An antibody Fv against urease subunit beta of Haemophilus influenzae

A protein surface that mixes acidic and basic side chains with exposed backbone is already well served by water. A binder must compensate the polar groups it buries while covering whatever nonpolar surface lies between them. This is the problem posed by a site on urease subunit beta from Haemophilus influenzae, approached here by an antibody Fv. All structures and binding effects described are computational predictions, and none rests on an experimental measurement.

Target sequence: MIPGEYQLAEGDILANVGRKTVKIEVTNSGDRPIQVGSHYHFFETNNALKFDRTLARGMRLNVPSGNAVRFEPGEVKSVELVAFGGNQIIYGFHNQIDGKL

Starting Fv: VH: QVQLVQSGAEVKKPGASVKVSCKAFGYTFTKHYIHWVRQAPGQGLEWVGWIAPSSGFTNYAQKFQGRVTMTRDTSISTAYMELSRLRSDDTAVYYCARKDFDYNAFDIWGQGTMVTVSS VL: DIQMTQSPSSVSASVGDRVTIACRASESIGYVLNWYQQRPGKAPQLLIYAASNLESGVPSRFSGSGSGTDFTLTINSLQPEDFATYYCQQVYVYPVTFGGGTKLEIK

Predicted structure:
Amino acid sequence: MIPGEYQLAEGDILANVGRKTVKIEVTNSGDRPIQVGSHYHFFETNNALKFDRTLARGMRLNVPSGNAVRFEPGEVKSVELVAFGGNQIIYGFHNQIDGKL
Amino acid sequence: QVQLVQSGAEVKKPGASVKVSCKAFGYTFTKHYIHWVRQAPGQGLEWVGWIAPSSGFTNYAQKFQGRVTMTRDTSISTAYMELSRLRSDDTAVYYCARKDFDYNAFDIWGQGTMVTVSS
Amino acid sequence: DIQMTQSPSSVSASVGDRVTIACRASESIGYVLNWYQQRPGKAPQLLIYAASNLESGVPSRFSGSGSGTDFTLTINSLQPEDFATYYCQQVYVYPVTFGGGTKLEIK
Repeated sequence: MIPGEYQLAEGDILANVGRKTVKIEVTNSGDRPIQVGSHYHFFETNNALKFDRTLARGMRLNVPSGNAVRFEPGEVKSVELVAFGGNQIIYGFHNQIDGKL
Repeated sequence: QVQLVQSGAEVKKPGASVKVSCKAFGYTFTKHYIHWVRQAPGQGLEWVGWIAPSSGFTNYAQKFQGRVTMTRDTSISTAYMELSRLRSDDTAVYYCARKDFDYNAFDIWGQGTMVTVSS
Repeated sequence: DIQMTQSPSSVSASVGDRVTIACRASESIGYVLNWYQQRPGKAPQLLIYAASNLESGVPSRFSGSGSGTDFTLTINSLQPEDFATYYCQQVYVYPVTFGGGTKLEIK
């Protein structure tokens, strides 16, 4: 494991430059299932979903377009978030989160 | 009562590593992230990173990438921060803190662990 | 990264005075700003979250205000136990960042 490590480091740097992702844990503290679609601003999901919302600002589920993740009552589930392309969706949701944590 | 209790002070030489522990009491350890914050003598607060105790997911400040490793042992409700290749400007008090998801704030802090790096 | 600037860096005041500490963010953070008190030799303690909400057990002489980029911590009727350093913190985005602190000296 020597020259391949150099090549991997170069590839790893390029793969990471164009996309911001984060893995988070989400708990559904409610008594009903909650489903979140691939394009939804994860920060604005139902407040019964407990997670670090600072991590989700400007982020959506990193799942294929049209897919969703379902959170069953009481479930703890790990998901990956990815930043939205462009800023247009952030502006719309940004106004709704002013004055909220 | 909810509290975080940290390991004792450490004195290290440059180039060594240090591992600080942070044991949680009075709440479900896996339901909150643990953050680490340091404070050099007479200086302000500097965020180091977080660990999600259930999964082990981590996120580190860029300044510490490649030198810091955060781990945990859920069986004893304990988080760890290891900082390697120590240098004199790593001398600081290292705090662990719990981030409350509803308040979005560090509501519980450990007492701090003084790490001194001297030749 | 969002830079947090506190002013003044230190202030000297008498018991009973009203003290105001400012915190400015380099870009808008909405209301997502916290204040901490750190007494000498102690860990920081949460005073105020979301710009203006007092943490449980915090005396009512403390108050916070502001939104966007400009925030203020006010201590009415300063007490001897308020001798401490005060830090603002944004948690709008990672990396979370703190102001440089304001050391309050009781004269």

Numbering is sequential along each chain and follows no antibody scheme. Antibody residues are marked heavy or light; all others belong to the target. The site includes a strand bearing K23, I24 and E25, and a stretch running from loop residues K50, F51 and D52 through helical R53, T54 and L55 to R57. At the start, heavy CDR-H2 lies against the strand, heavy CDR-H3 meets the region from K50 to T54, and light CDR-L3 spans D52 to R57. Each variant is made from, and compared with, the working design, the best one so far.

1. Heavy F101H, heavy Y103A and light G30Y together are predicted to be strongly deleterious. Heavy F101 originally rests against target K50, F51 and D52, whereas the other two positions make no persistent contact. The variant cannot be placed reliably, so its contacts are unknown. Loss of the phenyl ring is a plausible cause, although it is not tested alone.

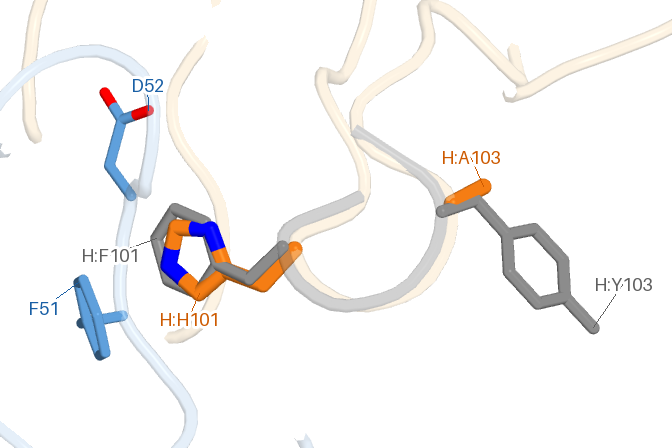
Heavy F101H and Y103A near target F51 and D52, with the old binder overlaid on the new pose; old side chains are gray, new ones orange and target residues blue. Only one of the repeated predictions is pictured each time, with dashes for its possible hydrogen bonds; the description keeps to bonds found in a majority of the models.

2. Heavy T30Y, W50L and F101R are predicted to weaken binding greatly. Heavy T30 only grazes target E25, but heavy W50 covers L55 and heavy F101 covers the K50 loop. Again no dependable pose emerges. Removing two aromatic surfaces at once may be the difficulty, and the starting Fv remains the working design.

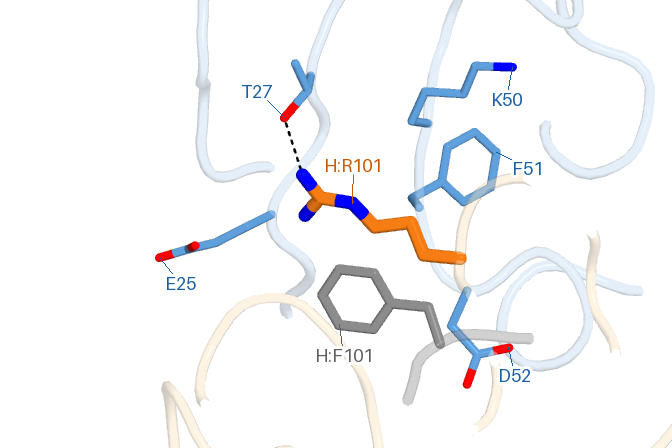
Heavy F101R with target E25, T27, K50, F51 and D52.

3. Light V32E, V93T and V96L are predicted to strengthen binding. Where valine only brushes target R57, light E32 forms a salt bridge with it. Light T93 and L96 have marginal contact with T54, and heavy K99 loses its hydrogen bond to that residue. The new charge pair is the likeliest explanation, though the replacements are not separated. All three enter the working design.

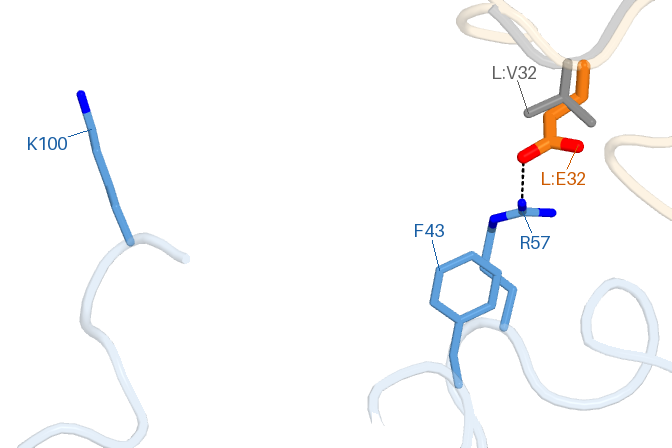
Light V32E with target F43, R57 and K100.

4. Heavy F101W comes out behind in the prediction. Tryptophan lies against the same target residues as phenylalanine, K50, F51 and D52. Meanwhile heavy Y33 trades its contact with D52 for one with L55, and light Y31 and Y92 reach target D98. The larger ring may disturb the fit around D52, which suggests that aromatic character alone is insufficient here.

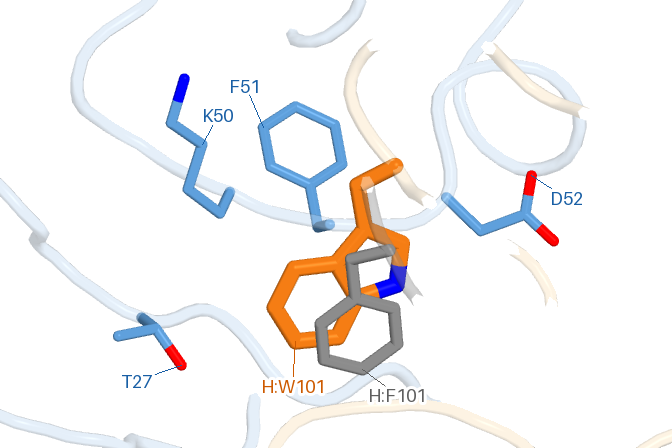
Heavy F101W with target T27, K50, F51 and D52.

5. Heavy F57E is predicted to destabilize the complex. The phenyl ring lies across target K23, I24 and S78, while glutamate scarcely reaches K23 and forms no salt bridge. The backbone of heavy S54 also loses its hydrogen bond to E25. A nearby lysine evidently does not guarantee a partner for an added acid.

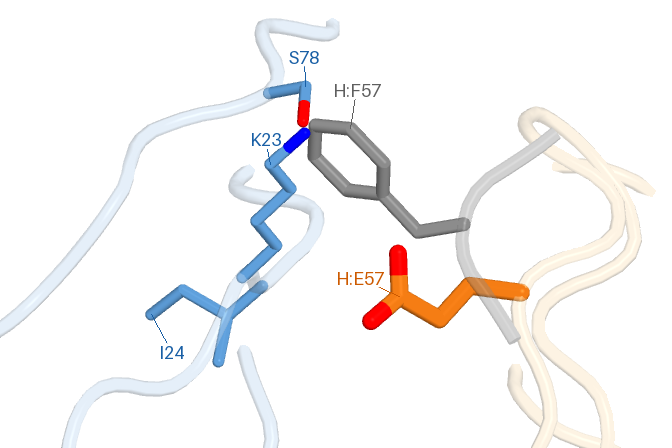
Heavy F57E with target K23, I24 and S78.

6. Heavy S54L, K99R and N104Q are predicted to be neutral. Heavy L54 adds nonpolar contact with target E25 and V76, and heavy R99 keeps the salt bridge to D52 while hydrogen bonding to T54. Heavy Q104 exchanges a bond to T54 for bonds to the backbone of F51, R53 and L101. These richer contacts do not explain the unchanged outcome, and the variant is not carried forward.

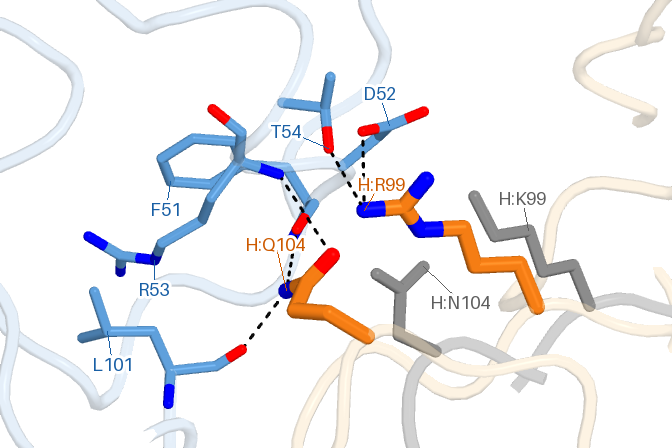
Heavy N104Q and K99R with target F51, D52, R53, T54 and L101.

7. With heavy A52K, light V91S and light Y92W, the Fv is expected to be a weaker binder. Heavy K52 forms a salt bridge with target E25, light W92 adds contact with F43, and both light positions keep their backbone hydrogen bonds. However, the pose moves, and heavy Y33, S54 and S55 lose hydrogen bonds to E25. A long lysine in place of alanine may disrupt more than its charge repays.

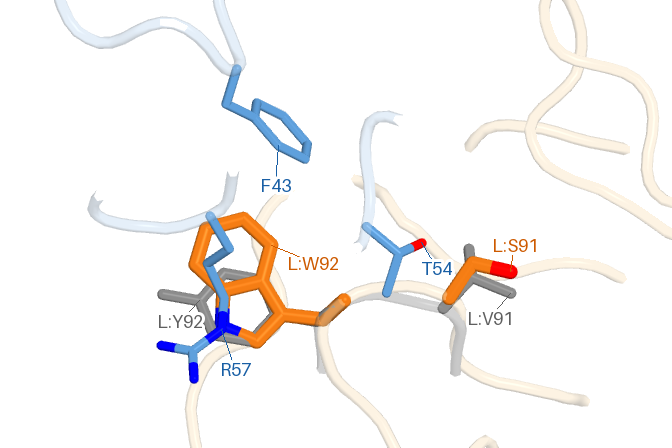
Light Y92W and V91S with target F43, T54 and R57, the old binder overlaid on the new pose.

8. Heavy F57Q, light E32D and light T93V are predicted to be deleterious. Heavy Q57 bonds to the backbone of target K23 but gives up the ring's contacts with I24 and S78. Light D32 still pairs with R57, and light V93 stays peripheral. Either the lost ring or the shorter acid could contribute.

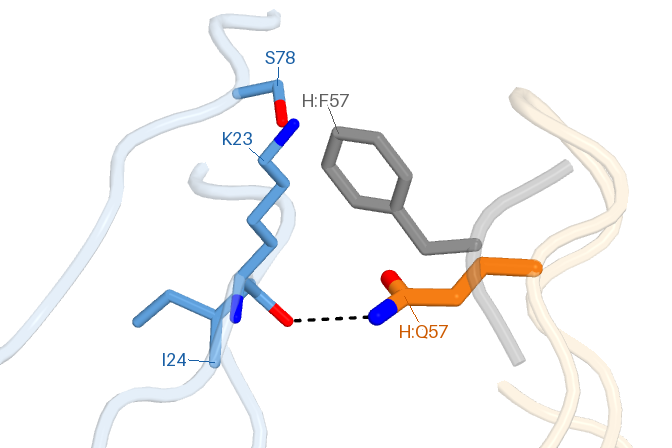
Heavy F57Q with target K23, I24 and S78.

9. Heavy F57Q, D100N and Y103V come out slightly behind in the prediction. Heavy Q57 again finds the backbone of target K23, now in an altered pose that brings it against G92 and F93, and heavy Y33 loses its bond to the E25 backbone. Heavy positions 100 and 103 make no lasting contact before or after, so their part is unclear.

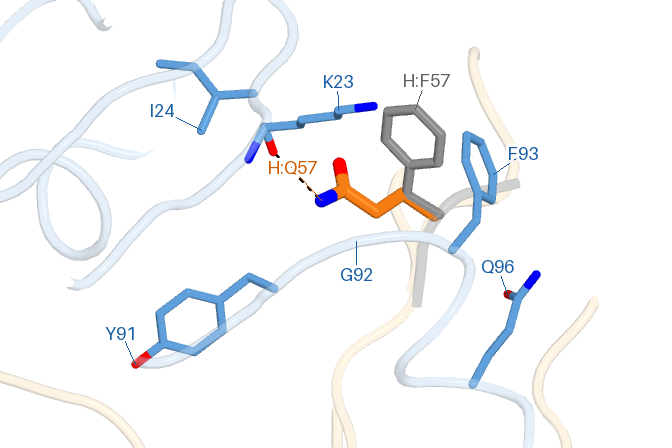
Heavy F57Q with target K23, I24, Y91, G92, F93 and Q96, the old binder overlaid on the new pose.

10. Heavy F57Q, K99R and N104Q are predicted to be slightly beneficial. The pose adjusts, and heavy Q57 trades ring packing for a hydrogen bond to the backbone of target K23. Heavy R99 holds both D52 and T54, while heavy Q104 leaves T54 for the backbone of F51 and R53. The longer side chains seem to share the polar groups well, although variant 6 shows that this pair does not ensure a gain. All three replacements are kept.

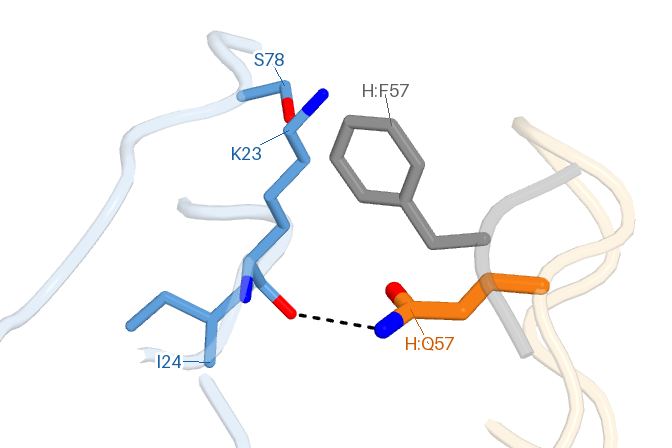
Heavy F57Q beside target K23, I24 and S78.

11. Heavy Y33H, heavy F101Q and light E32D are predicted to destabilize the complex severely. In a changed pose, heavy H33 still touches target D52 but lacks the tyrosine's bond to the E25 backbone. Heavy Q101 retains K50 and loses F51 and D52, while light D32 keeps its salt bridge to R57 but leaves F43. Each replacement sheds an interaction, so the cost may be shared.

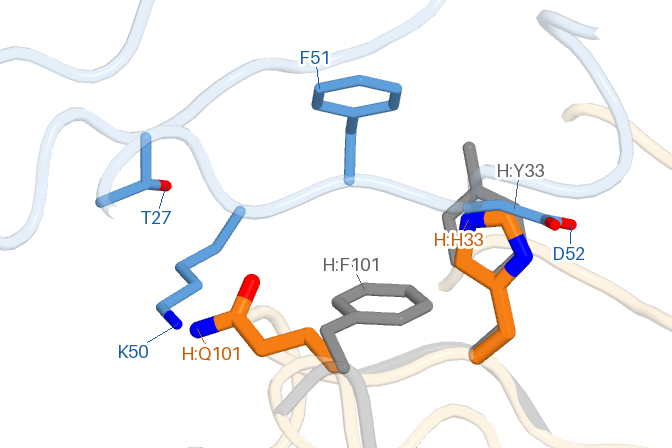
Heavy F101Q and Y33H with target T27, K50, F51 and D52, the old binder overlaid on the new pose.

12. The variant bearing heavy A52K, F101V and Q104E is expected to be a far weaker binder. It has no trustworthy pose, so only the former contacts offer clues. Valine removes the ring from the target's K50 loop, and glutamate lacks the amide donor with which heavy Q104 presumably engages the backbone of F51 and R53.

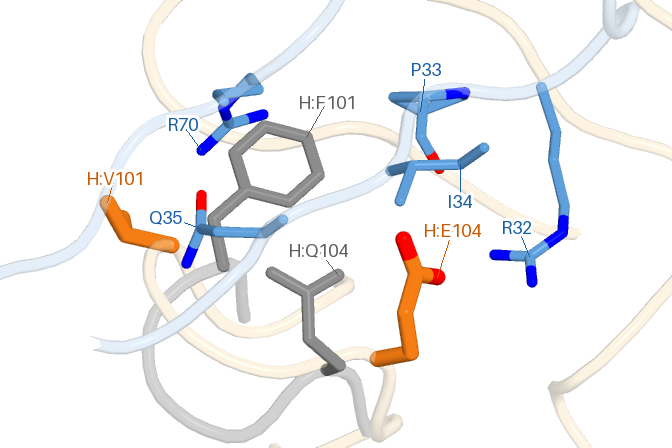
Heavy Q104E and F101V with target R32, P33, I34, Q35 and R70, the old binder overlaid on the new pose.

13. Heavy S54L, heavy Y103V and light Y31D are predicted to stabilize the complex. Heavy L54 gives up serine's hydrogen bond to target E25 and instead lies against E25 and V76. The other two positions have no regular target contact in either form. Added nonpolar coverage is a reasonable explanation, though the same leucine is part of neutral variant 6 and indirect effects remain possible. This becomes the working design.

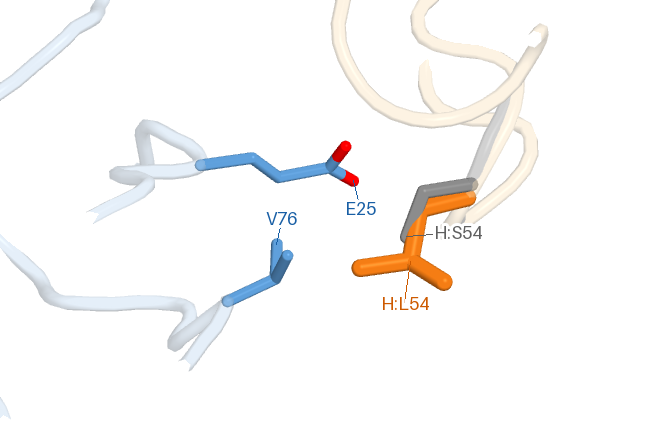
Heavy S54L with target E25 and V76.

14. Heavy R99K, heavy Q104N and light E32V, all returns to starting residues, are predicted to weaken binding greatly. Heavy K99 still bonds to target D52 and T54, but heavy N104 reaches T54 in place of the F51 and R53 backbone, and light V32 cannot pair with R57. The Fv also moves, and heavy S55 loses its bonds to E25. The result supports the three replaced residues as a group.

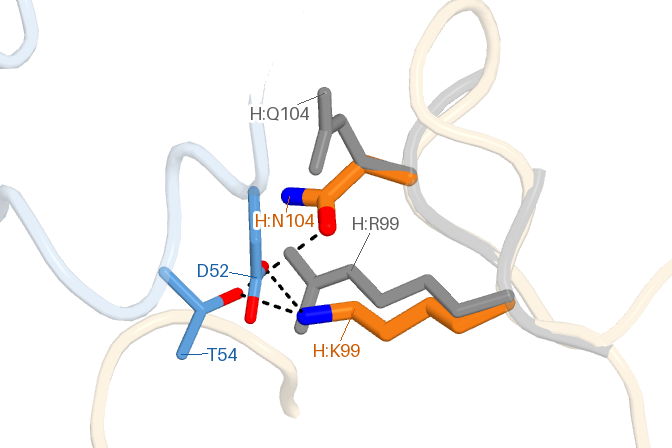
Heavy R99K and Q104N with target D52 and T54, the old binder overlaid on the new pose.

15. Heavy K31I, L54S and Q57Y come out behind in the prediction. Heavy I31 largely withdraws from target T27, as heavy S54 does from E25 and V76. Heavy Y57 covers K23, S78 and I97 but lacks the bond to the K23 backbone, and in the altered pose light E32 leaves F43. The new aromatic contacts apparently fail to offset these losses.

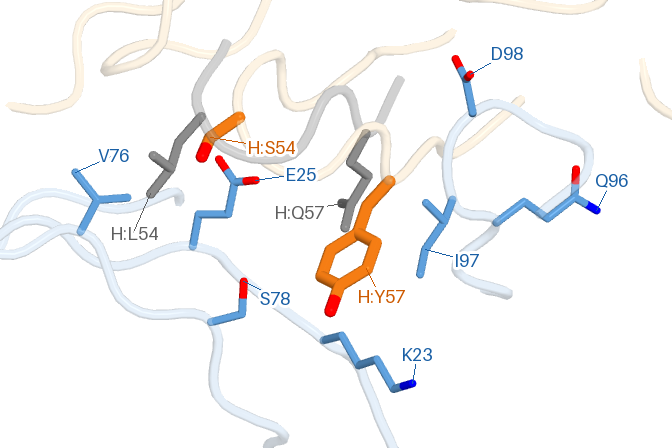
Heavy Q57Y and L54S with target K23, E25, V76, S78, Q96, I97 and D98.

16. Heavy I34M is predicted to strengthen binding slightly. Neither side chain makes a sustained contact with the target, so the contacts do not explain the gain. An effect on the seating of neighbouring heavy Y33 is conceivable. The methionine joins the working design.

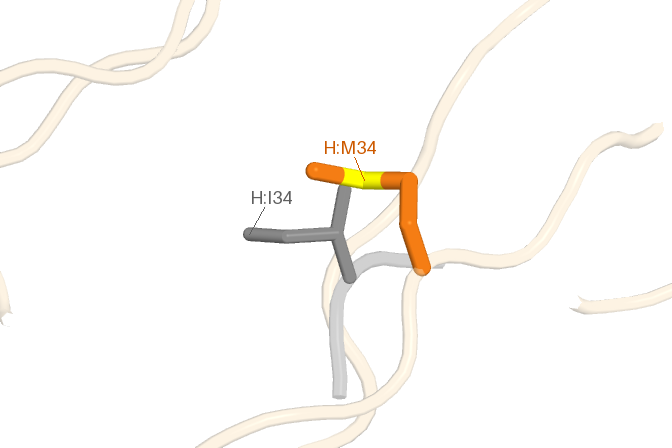
Heavy I34M, with no target residue near enough to be drawn.

17. Heavy Q57E is predicted to be deleterious. The hydrogen bond to the backbone of target K23 gives way to a glancing contact, and new packing by heavy K31 and A52 does not compensate. Because the two side chains are nearly the same shape, this single replacement points to the loss of the amide donor, the cost of an unpaired charge, or both.

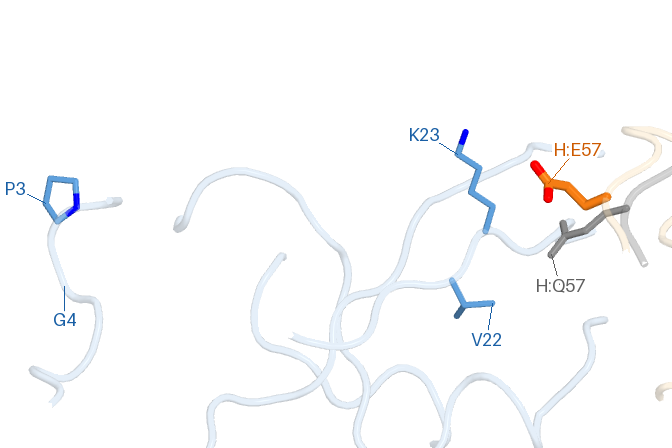
Heavy Q57E with target P3, G4, V22 and K23.

18. Heavy L54S, heavy R99K and light E32D come out far behind in the prediction. The salt bridges to target D52 and R57 survive, and heavy S54 hydrogen bonds to E25. Yet the smaller side chains lose their packing against E25, D52 and F43, and heavy Y33 and Q57 release the strand's backbone. Conserving charge seems insufficient to conserve the fit.

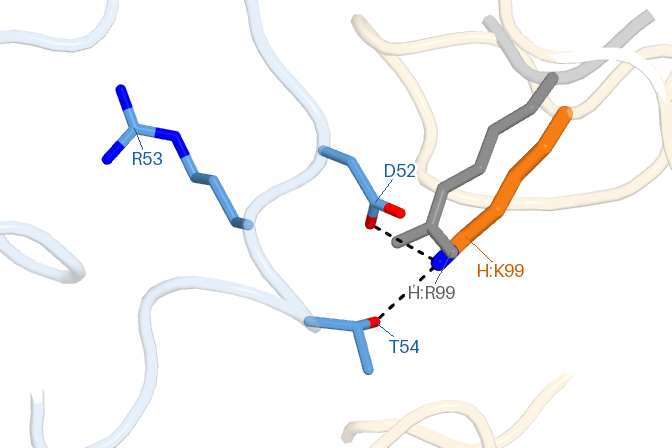
Heavy R99K with target D52, R53 and T54.

19. Heavy M34I, heavy R99K and light E32D are predicted to be strongly deleterious. Heavy I34 stays away from the target, and heavy K99 makes the same kinds of contact as arginine. Light D32 keeps target R57 but loses F43, and heavy Y33 moves from D52 to L55. These modest changes do not account for so large an effect, although the two replacements shared with variant 18 fall under suspicion.

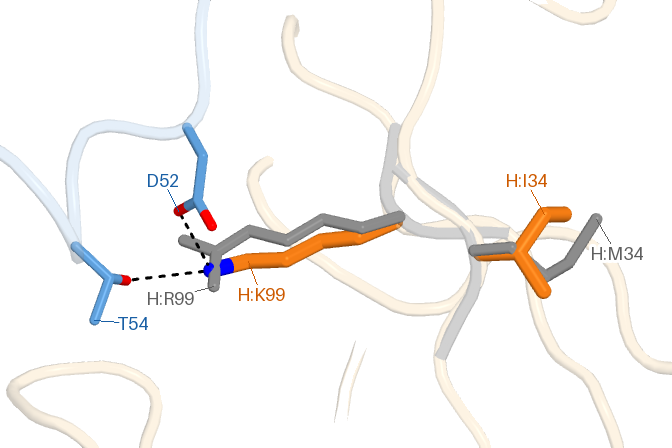
Heavy R99K and M34I with target D52 and T54, the old binder overlaid on the new pose.

The best design overall is variant 16, which carries heavy I34M, S54L, F57Q, K99R, Y103V and N104Q with light Y31D, V32E, V93T and V96L. It is expected to be a far stronger binder than the starting Fv, and its interface is modelled with moderate confidence.

Final Fv: VH: QVQLVQSGAEVKKPGASVKVSCKAFGYTFTKHYMHWVRQAPGQGLEWVGWIAPLSGQTNYAQKFQGRVTMTRDTSISTAYMELSRLRSDDTAVYYCARRDFDVQAFDIWGQGTMVTVSS VL: DIQMTQSPSSVSASVGDRVTIACRASESIGDELNWYQQRPGKAPQLLIYAASNLESGVPSRFSGSGSGTDFTLTINSLQPEDFATYYCQQVYTYPLTFGGGTKLEIK

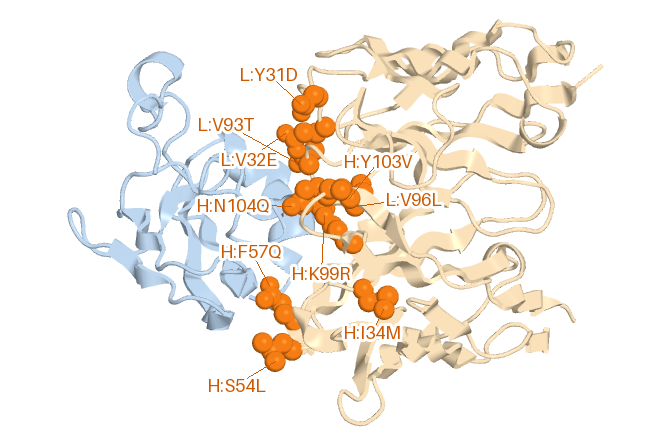
The whole final complex, with the target in pale blue, the binder in pale orange and side chains that differ from the start as orange spheres.

Against the target's loop and helix, the predictions favor aromatic packing surrounded by long polar side chains. Phenylalanine at heavy 101 covers K50, F51 and D52, and every variant that replaces it falls behind, though only tryptophan is tested alone. Arginine at heavy 99 engages D52 and T54, glutamine at heavy 104 bonds to the adjacent backbone, and glutamate at light 32 pairs with R57 while touching F43. Support for these three comes from combined replacements. Heavy W50 on L55, heavy D102 paired with K50, light Y94 at D52 and the backbone bonds of light V91 and Y92 complete this region, without separate tests.

Along the strand, the predictions favor hydrogen bonds to the target backbone, from tyrosine at heavy 33 to E25 and, in the final context, from glutamine at heavy 57 to K23. Heavy S55 also bonds to E25, with leucine at heavy 54 lying against it, while methionine at heavy 34 helps slightly without direct contact. The predictions argue against an acid at heavy 57, against the combinations containing lysine at heavy 52, and against shortening heavy R99 and light E32 together, even when their salt bridges remain.